# Side-chain substitutions in an antibody Fv against a DUF3303 protein

The target was a DUF3303 domain-containing protein from Chloroflexota.

Target sequence: MRFHIKGQHSPENCFSGHGLTSPVSNWPERCKELGIDFVAGGACNPEHSIFMLVETDDMDKITELVNPVLGRFVYEVTPVRAVV

Starting Fv, numbered sequentially along each chain (H: heavy, L: light; target residues carry no prefix): VH: QVQLVQSGAEVKKPGSSVKVSCKASGGIFSYSHFSWVRQAPGQGLEWMGSISPLDGETNYAQKFQGRVTITADESTSTAYMELSSLRSEDTAVYYCARESVLYFSHWGQGTLVTVSS VL: DIQMTQSPSSVSASVGDRVTITCRASQGILKDLNWYQQKPGKAPKLLIYAASYLKSGVPSRFSGSGSGTDFTLTISSLQPEDFATYYCQQTYSYYTFGQGTKVEIK

The predicted pose of the binder on its target:
Amino acid sequence: MRFHIKGQHSPENCFSGHGLTSPVSNWPERCKELGIDFVAGGACNPEHSIFMLVETDDMDKITELVNPVLGRFVYEVTPVRAVV
Amino acid sequence: QVQLVQSGAEVKKPGSSVKVSCKASGGIFSYSHFSWVRQAPGQGLEWMGSISPLDGETNYAQKFQGRVTITADESTSTAYMELSSLRSEDTAVYYCARESVLYFSHWGQGTLVTVSS
Amino acid sequence: DIQMTQSPSSVSASVGDRVTITCRASQGILKDLNWYQQKPGKAPKLLIYAASYLKSGVPSRFSGSGSGTDFTLTISSLQPEDFATYYCQQTYSYYTFGQGTKVEIK
């Protein structure tokens, strides 16, 4: 099943300026580690937001995926139909 | 499985530089973020810096800014840490670690660097 | 720089004891705190991330709690393999480790 995941953080909780490598490019490797198929992802810096399209049959893996940043980000998880 | 294999132990003189390698396997190198952490004998862990190989973004701890350079070579799946102007207090085991979004999920075996006159 | 102070520096305990280790941050770090275990001559091993989430494969006798500035790692019933040094790590701004807590056999 495919899920659209949108995460958004407040400006004061941004990774930029906090000496942390932005996790945006790290999500595909974390997905692989958890057995989640990473389809696509990106960031919208003006909105302080990220998105991911992932595939898994196990919703508990979606929770585990975002747990490291759950204190910084508000997440919306939406099941979507794959058309391609 | 993810594996990180580091280069061997080194003995260096004060004022010189050292470059430690960390060869990664079992992951997607471009999307694997790497950190370097050192540990002096009998002491705690000290983060030095990190790199994102995909875009070359680096971040360094303020203590090491200007002395440390972290690089990555996708063609060999290898991350590097170079520390310059070595002094005796730089004697430590140097670890590379693979990040999994804000935690270090896998660690290399460590590389002992000894700085002595 | 965010300073991380662990207490105690060492603890002497027996198998079966409950062990509690604390970590205090010099400023609020939300729940952005990890706990690692390190045995002599080995690389550290992640136990807990984001203050309270147990890494897969870590025994349930380990637990973490806290937010803001005060965090706790608890080992509910100490086992022989738990004699090690434990480090907290903040991940809010840069990565800063605590100085470590050594858990020794009594």
């Amino acid at each position: 099943m495919r899920f659209h995941i949108k995460g958004q953080h407040s400006p004061e909780n941004c990774f930029s300026g906090h000496g942390l490598t932005s996790p945006v490019s790290n999500w595909p490797e974390r997905c692989k580690e958890l057995g989640i198929d990473f389809v696509a992802g990106g960031a919208c810096n003006p909105e302080h937001s990220i998105f991911m399209l992932v595939e898994t049959d196990d919703m508990d893996k979606i929770t585990e995926l975002v747990n490291p940043v759950l204190g910084r980000f508000v997440y919306e998880v939406t099941p979507v139909r794959a058309v391609v | 499985q993810v594996q990180l294999v580091q280069s061997g132990a080194e003995v260096k003189k004060p004022g010189s530089s050292v470059k430690v390698s960390c060869k990664a396997s079992g992951g997607i190198f471009s999307y694997s973020h790497f950190s370097w952490v050192r540990q002096a004998p009998g002491q705690g862990l000290e983060w030095m810096g990190s790199i994102s190989p995909l875009d070359g973004e680096t971040n360094y701890a303020q203590k090491f800014q200007g002395r440390v350079t972290i690089t990555a070579d996708e063609s060999t799946s290898t991350a590097y840490m170079e520390l310059s102007s070595l002094r005796s207090e730089d004697t430590a085991v140097y670890y590379c670690a693979r990040e999994s979004v804000l935690y270090f999920s896998h660690w290399g075996q460590g590389t002992l660097v000894t700085v002595s006159s | 720089d965010i300073q991380m102070t662990q207490s105690p520096s060492s603890v002497s305990a027996s198998v079966g004891d409950r062990v509690t280790i604390t970590c205090r941050a010099s400023q609020g770090i939300l729940k952005d705190l990890n706990w690692y275990q390190q045995k002599p001559g080995k690389a550290p091993k992640l136990l807990i991330y984001a203050a309270s989430y147990l890494k897969s494969g870590v025994p349930s006798r380990f637990s973490g709690s806290g937010s803001g500035t005060d965090f706790t790692l608890t080992i509910s019933s100490l086992q022989p393999e738990d004699f090690a040094t434990y480090y907290c790590q903040q991940t809010y701004s840069y990565y800063t480790f605590g100085q470590g807590t050594k858990v020794e056999i009594k």

Every structure and effect on binding here was a computed prediction, not a measurement.

## H:Y31Q, L:Y92D and L:S93T

These substitutions left predicted binding essentially unchanged. In CDR-H1, H:Gln31 kept the tyrosine's backbone hydrogen bond to Asn26 and its contact with Pro28, and also reached Glu29. In CDR-L3, L:Asp92 gave up the ring's packing against Arg72 and its bond to Asn13, but gained a backbone bond to His18, which L:Thr93 also held. L:Thr91 lost its bond to Arg72. Gains and losses may have cancelled, and the starting design remained the parent.

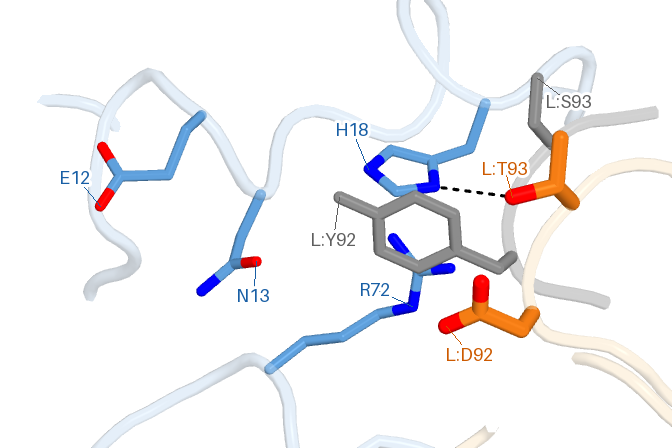
L:Y92D and L:S93T beside Asn13, His18 and Arg72, with old side chains gray, new ones orange and target residues blue. Each close-up shows one of several predicted models, with close polar atoms joined by dashes; the text counts only contacts that most of the models share.

## H:N59W, H:S100Y and H:V101W

For this mutant, predicted binding was far lower, and it could not be placed reliably on the target. In the parent, H:Asn59 hydrogen-bonded to Thr21, H:Ser100 bonded to Arg30 and Glu33, and H:Val101 nestled among Pro23, Asn26, Trp27 and Arg30. Large aromatic rings probably overfilled these close-fitting sites, although the blame could not be divided among them.

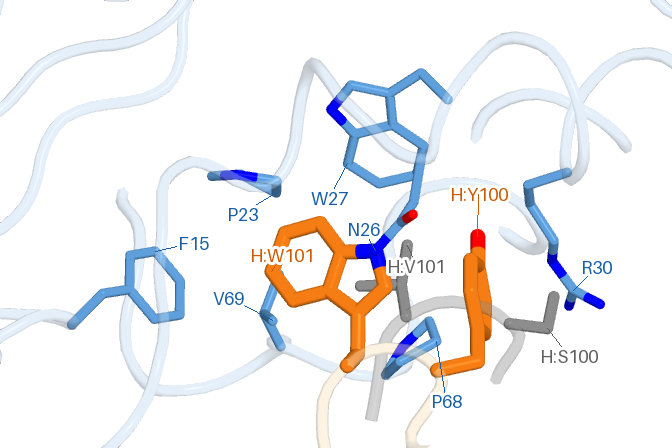
H:V101W and H:S100Y near Pro23, Asn26, Trp27 and Arg30.

## L:L30W, L:Y53N and L:T91R

This variant was predicted to bind much less tightly than the parent. L:Leu30 had only grazed the target around Arg72, L:Tyr53 had rested on Asn67, and the backbone of L:Thr91 had bonded to Arg72. No dependable complex emerged. Added bulk and positive charge near Arg72 were plausible causes, as was the loss of the ring beside Asn67.

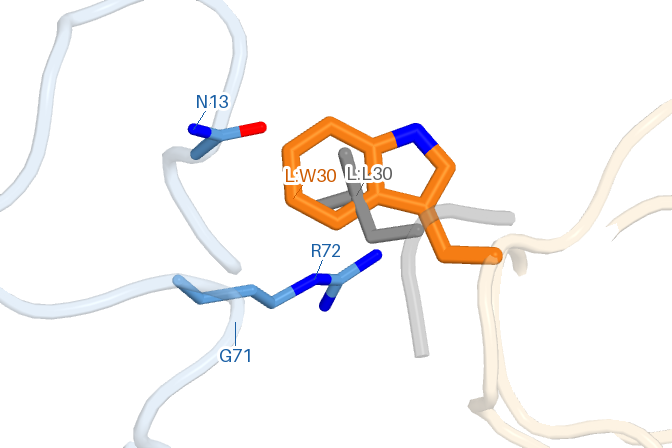
L:L30W beside Asn13, Gly71 and Arg72.

## L:Y94Q and L:Y95Q

After these CDR-L3 substitutions, the binder was expected to bind much as before. L:Gln94 no longer leaned on His18, but preserved the backbone-to-backbone bond with it and added a hydrogen bond to the Gly19 backbone. L:Gln95 largely let go of Leu20. Both rings therefore looked dispensable, perhaps because the main chain supplied the grip. The parent was kept.

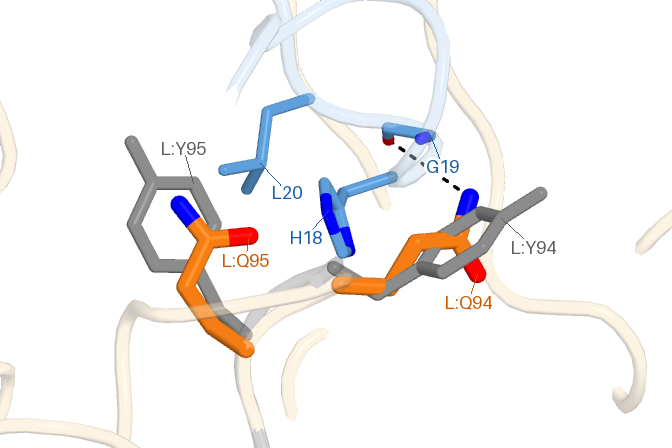
L:Y94Q and L:Y95Q alongside His18, Gly19 and Leu20.

## H:I28L and L:Y94T

This pair strengthened predicted binding. In CDR-H1, H:Ile28 had touched Lys32 and made a backbone bond to Glu29. Leucine, which branches farther from the main chain, kept both and spread across Pro28 and Glu29 on the target helix.

L:Thr94 shed the ring's contact with His18 while retaining the backbone bond. Nearby, L:Ser93 gained a hydrogen bond to His18, and L:Leu30 settled against Arg72. A closer fit at either end of the interface could have explained the gain. This mutant became the parent.

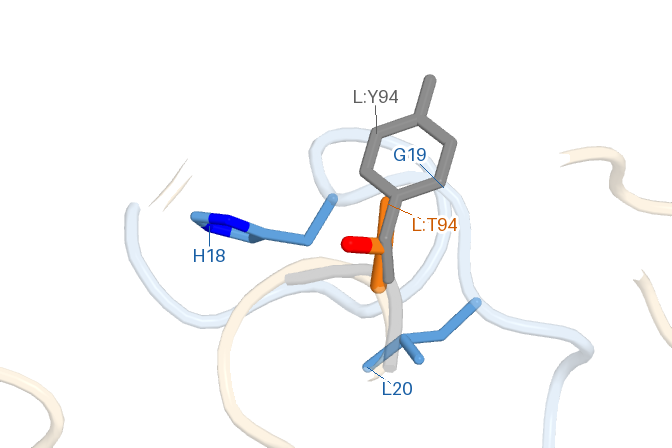
L:Y94T next to His18, Gly19 and Leu20.

## H:Y31M and L:Y92D

For this combination, modelled binding was lower. H:Met31 preserved the tyrosine's contacts and added one with Ser25. L:Asp92 formed a salt bridge with Arg72, but surrendered the bond to Asn13 and the packing against His18 and Arg72. The newly gained contacts of L:Leu30 and L:Ser93 also disappeared. The same aspartate had been tolerated earlier in different company, so the lesson was limited: a new salt bridge did not guarantee improvement.

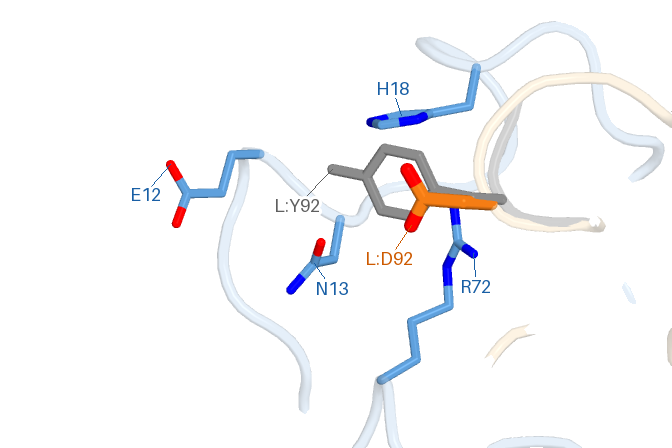
L:Y92D among Glu12, Asn13, His18 and Arg72.

## H:L102D and L:Y49R

This mutant was predicted to bind far less tightly than the parent, and its position on the target was uncertain. H:Leu102 in CDR-H3 had lain against Phe15, and the framework residue L:Tyr49 had covered Asn67 and Pro68. Both substitutions put charges where nonpolar surfaces had met, and the cost of stripping water from those charges may have gone unpaid.

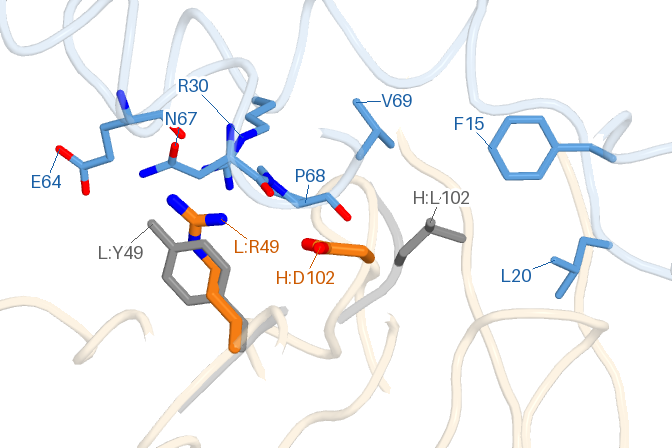
L:Y49R and H:L102D, laid onto the parent's pose, near Phe15, Arg30, Asn67 and Pro68.

## H:H33A, H:S52I and H:E99G

After these substitutions, the binder was expected to bind much more loosely, with no trustworthy arrangement of the complex. H:His33 had fitted against Thr21 and Asn26, and both it and H:Ser52 had hydrogen-bonded to Ser25. Neither alanine nor isoleucine could supply such side-chain bonds. H:Glu99 had scarcely met the target, but glycine there might have loosened CDR-H3.

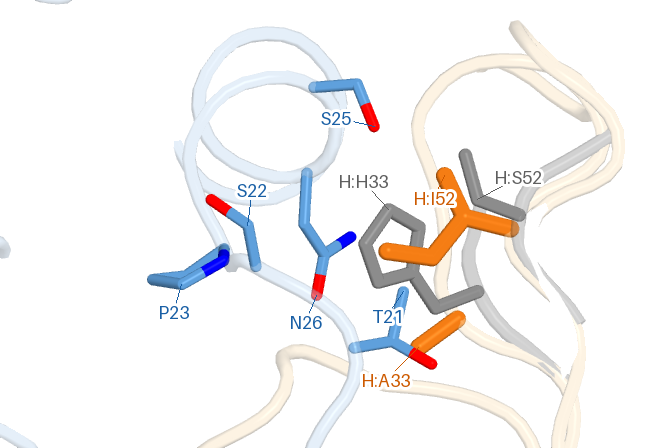
H:H33A and H:S52I, overlaid on the parent's pose, beside Thr21, Ser25 and Asn26.

## H:G26R, H:G27R and H:S100G

These substitutions greatly weakened predicted binding and left the binding mode unresolved. The CDR-H1 glycines had sat at the rim near Lys32, where arginines could have brought repulsion or strained the loop. Glycine at H:100 also removed the hydroxyl that had served Arg30 and Glu33. The effects could not be separated.

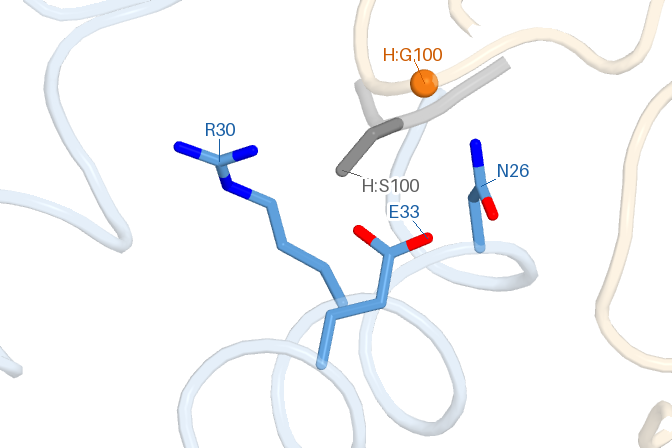
H:S100G near Asn26, Arg30 and Glu33.

## H:H33N, L:Y49L and L:Y53T

For this mutant, computed binding was lower. H:Asn33 bonded to the backbones of Thr21 and Ser22, but lacked the histidine's packing and its bond to Ser25. Despite some new contacts in CDR-H3, H:Ser52 also lost Ser25, and H:Tyr31 lost Asn26. L:Leu49 and L:Thr53 still met the same partners around Asn67, with smaller surfaces. A disturbed polar network or thinner packing could have been responsible.

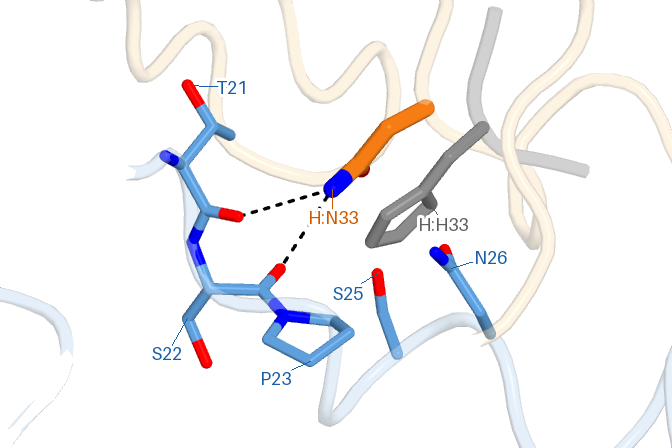
H:H33N beside Thr21, Ser22, Ser25 and Asn26.

## H:Y103R, L:D32Q and L:Y53F

This variant was predicted to bind more tightly than the parent. In CDR-H3, H:Tyr103 had hydrogen-bonded to Arg30 and rested on Pro68. The arginine kept the Pro68 contact and formed a salt bridge with Glu33, which may have offset its closeness to the like-charged Arg30. L:Tyr49 now bonded to Arg30, while H:Ser100 let it go.

In CDR-L1, L:Gln32 traded the aspartate's salt bridge with Arg72 for a hydrogen bond to the Pro68 backbone. In CDR-L2, L:Phe53 stayed on Asn67 and reached Leu70, a natural partner for a nonpolar ring. The credit belonged to the set, which was carried forward as the new parent.

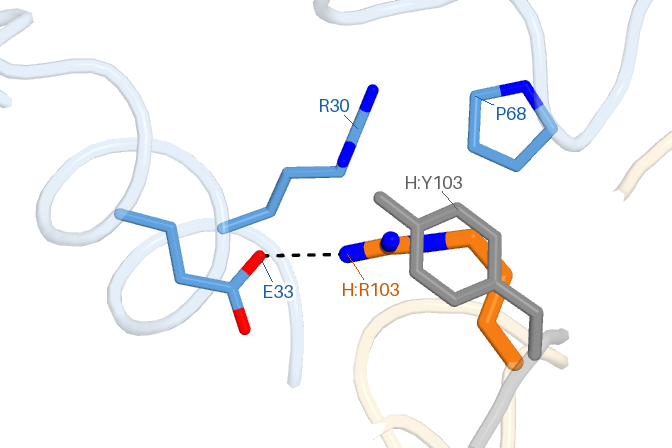
H:Y103R among Arg30, Glu33 and Pro68.

## H:S30I, H:L54I and L:K31V

After these substitutions, predicted binding stayed about where it was. Position H:30 made no lasting contact with either side chain, and H:Ile54 drew back from Ser25. L:Val31 gained packing against Leu70, but L:Gln32 and L:Thr91 lost their hydrogen bonds to the target. Extra hydrophobic surface at the edge brought no net benefit, and the parent stayed.

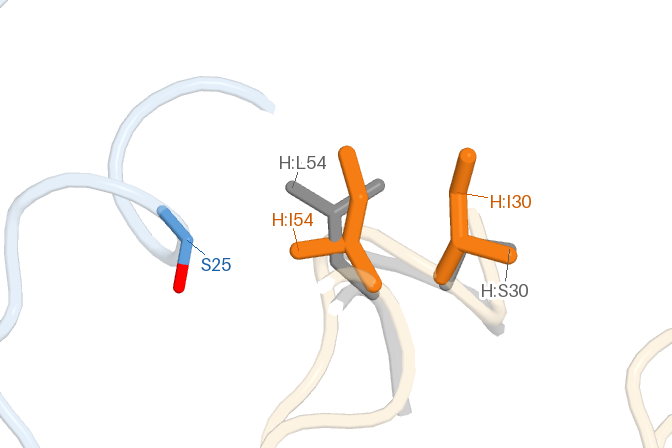
H:L54I and H:S30I shown with Ser25.

## H:R103H, L:T91S and L:Y92L

This set sharply weakened predicted binding, and no convincing complex was found. Histidine, shorter and mostly neutral, was unlikely to sustain the bridge from H:Arg103 to Glu33. Leucine could not reproduce the hydrogen bonds from L:Tyr92 to Asn13 and the Glu12 backbone. L:Thr91 had bonded through its main chain, so serine seemed the mildest change, though it was not tested alone.

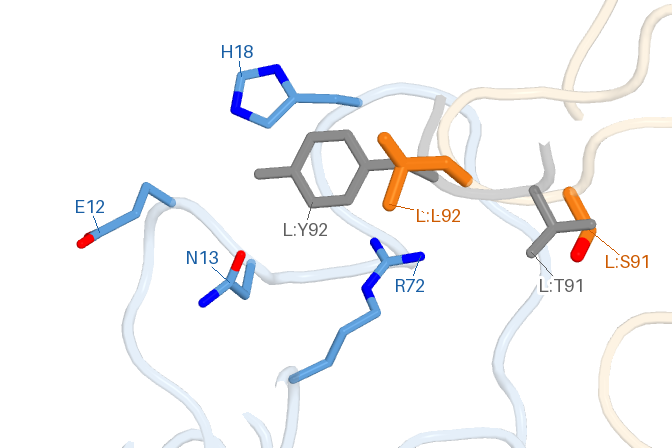
L:Y92L and L:T91S near Glu12, Asn13, His18 and Arg72.

## H:G26W, H:L28N and H:S105R

For this mutant, predicted binding was far lower. H:Trp26 only brushed Glu29, so its bulk bought little. H:Asn28 lost the leucine's packing against Pro28 and Lys32, along with the backbone bond to Glu29. H:Arg105 did gain a salt bridge to Glu33, but this apparently could not make up for the loosened hold of CDR-H1.

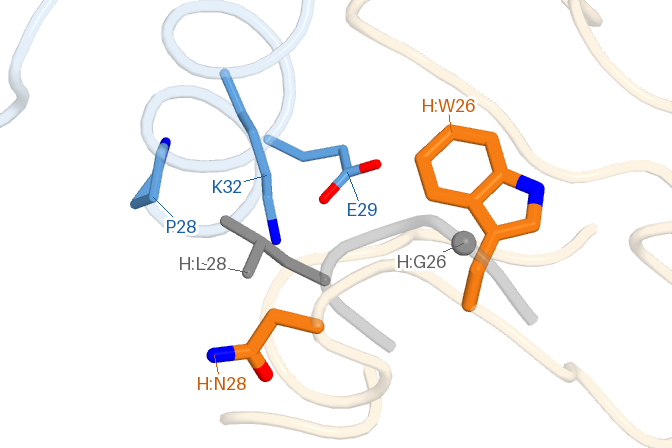
H:L28N and H:G26W facing Pro28, Glu29 and Lys32.

## H:S105P and L:K55Q

This variant was predicted to bind about as tightly as the parent, which was retained. H:Pro105 dropped the serine's faint contact with Glu33, while L:Gln55 picked up a similarly faint one that the lysine had lacked. Both positions lay on the fringe, which probably explained their tolerance.

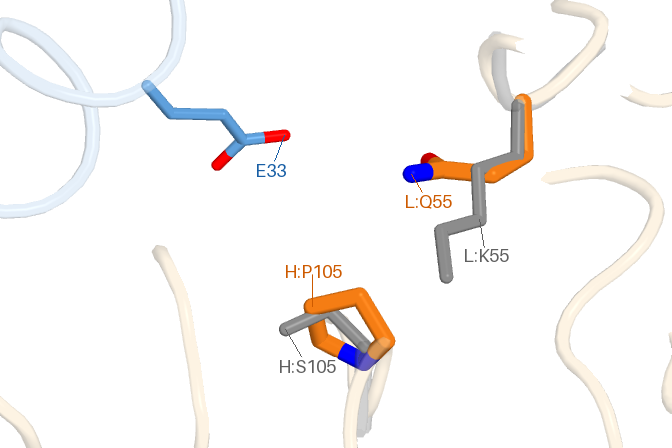
H:S105P and L:K55Q shown with Glu33.

## H:G27Y, H:R103N and L:L30T

After these substitutions, the binder was expected to bind far more loosely, and its placement was unreliable. Asparagine lacked the charge and reach that H:Arg103 had offered Glu33, and threonine offered less surface than L:Leu30 had laid against Arg72. Tyrosine also replaced a CDR-H1 glycine close to Glu29 and Lys32. Any of these could have contributed.

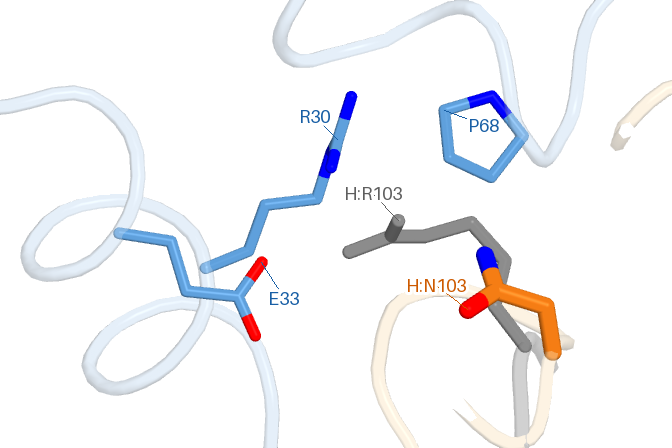
H:R103N, superimposed on the parent's pose, near Arg30, Glu33 and Pro68.

## H:L28I, L:Q32D and L:T94Y

These reversions to starting residues greatly weakened predicted binding. H:Ile28 lost contact with Pro28, L:Asp32 returned from the Pro68 backbone to its salt bridge with Arg72, and L:Tyr94 again leaned on His18 and Gly19. L:Tyr49 lost its bond to Arg30, and L:Phe53 slipped off Leu70. Those shifts did not fully explain so large a drop, but H:Arg103 and L:Phe53 evidently could not sustain the improvement by themselves.

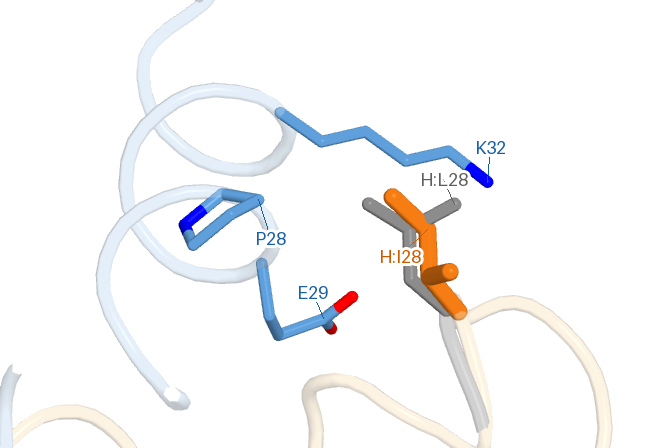
H:L28I beside Pro28, Glu29 and Lys32.

## The resulting design

The best design carried H:I28L, H:Y103R, L:D32Q, L:Y53F and L:Y94T. It was predicted to bind far better than the starting Fv, with moderate confidence in the modelled interface.

Final sequence: VH: QVQLVQSGAEVKKPGSSVKVSCKASGGLFSYSHFSWVRQAPGQGLEWMGSISPLDGETNYAQKFQGRVTITADESTSTAYMELSSLRSEDTAVYYCARESVLRFSHWGQGTLVTVSS VL: DIQMTQSPSSVSASVGDRVTITCRASQGILKQLNWYQQKPGKAPKLLIYAASFLKSGVPSRFSGSGSGTDFTLTISSLQPEDFATYYCQQTYSTYTFGQGTKVEIK

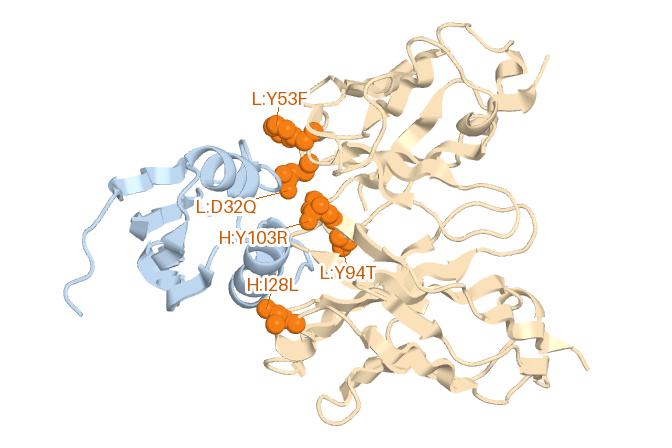
The whole final complex, with the target pale blue, the binder pale orange and side chains that differ from the start as orange spheres.

## What the target asked of a binder

Because substitutions came in groups, the preferences at single positions remained inferences. Along the helix from Ser25 to Glu33, the predictions favored leucine at H:28 against Pro28 and Lys32, and hydrogen-bonding histidine and serine at H:33 and H:52 facing Ser25. In CDR-H3 they favored compact H:Ser100 and H:Val101, nonpolar H:Leu102 against Phe15, and arginine at H:103 joining H:Arg98 at Glu33.

From Asn67 to Arg72, they favored aromatic rings at L:49 and L:53, neutral glutamine at L:32 for the Pro68 backbone, and leucine at L:30. Around His18, the preferred arrangement had tyrosine at L:92 spanning Asn13 and Arg72, and a small threonine at L:94 preserving the backbone bond.

The predictions argued against bulky rings at H:100 and H:101, charges on the nonpolar contacts, large replacements for the CDR-H1 glycines, and giving up close packing to gain a salt bridge.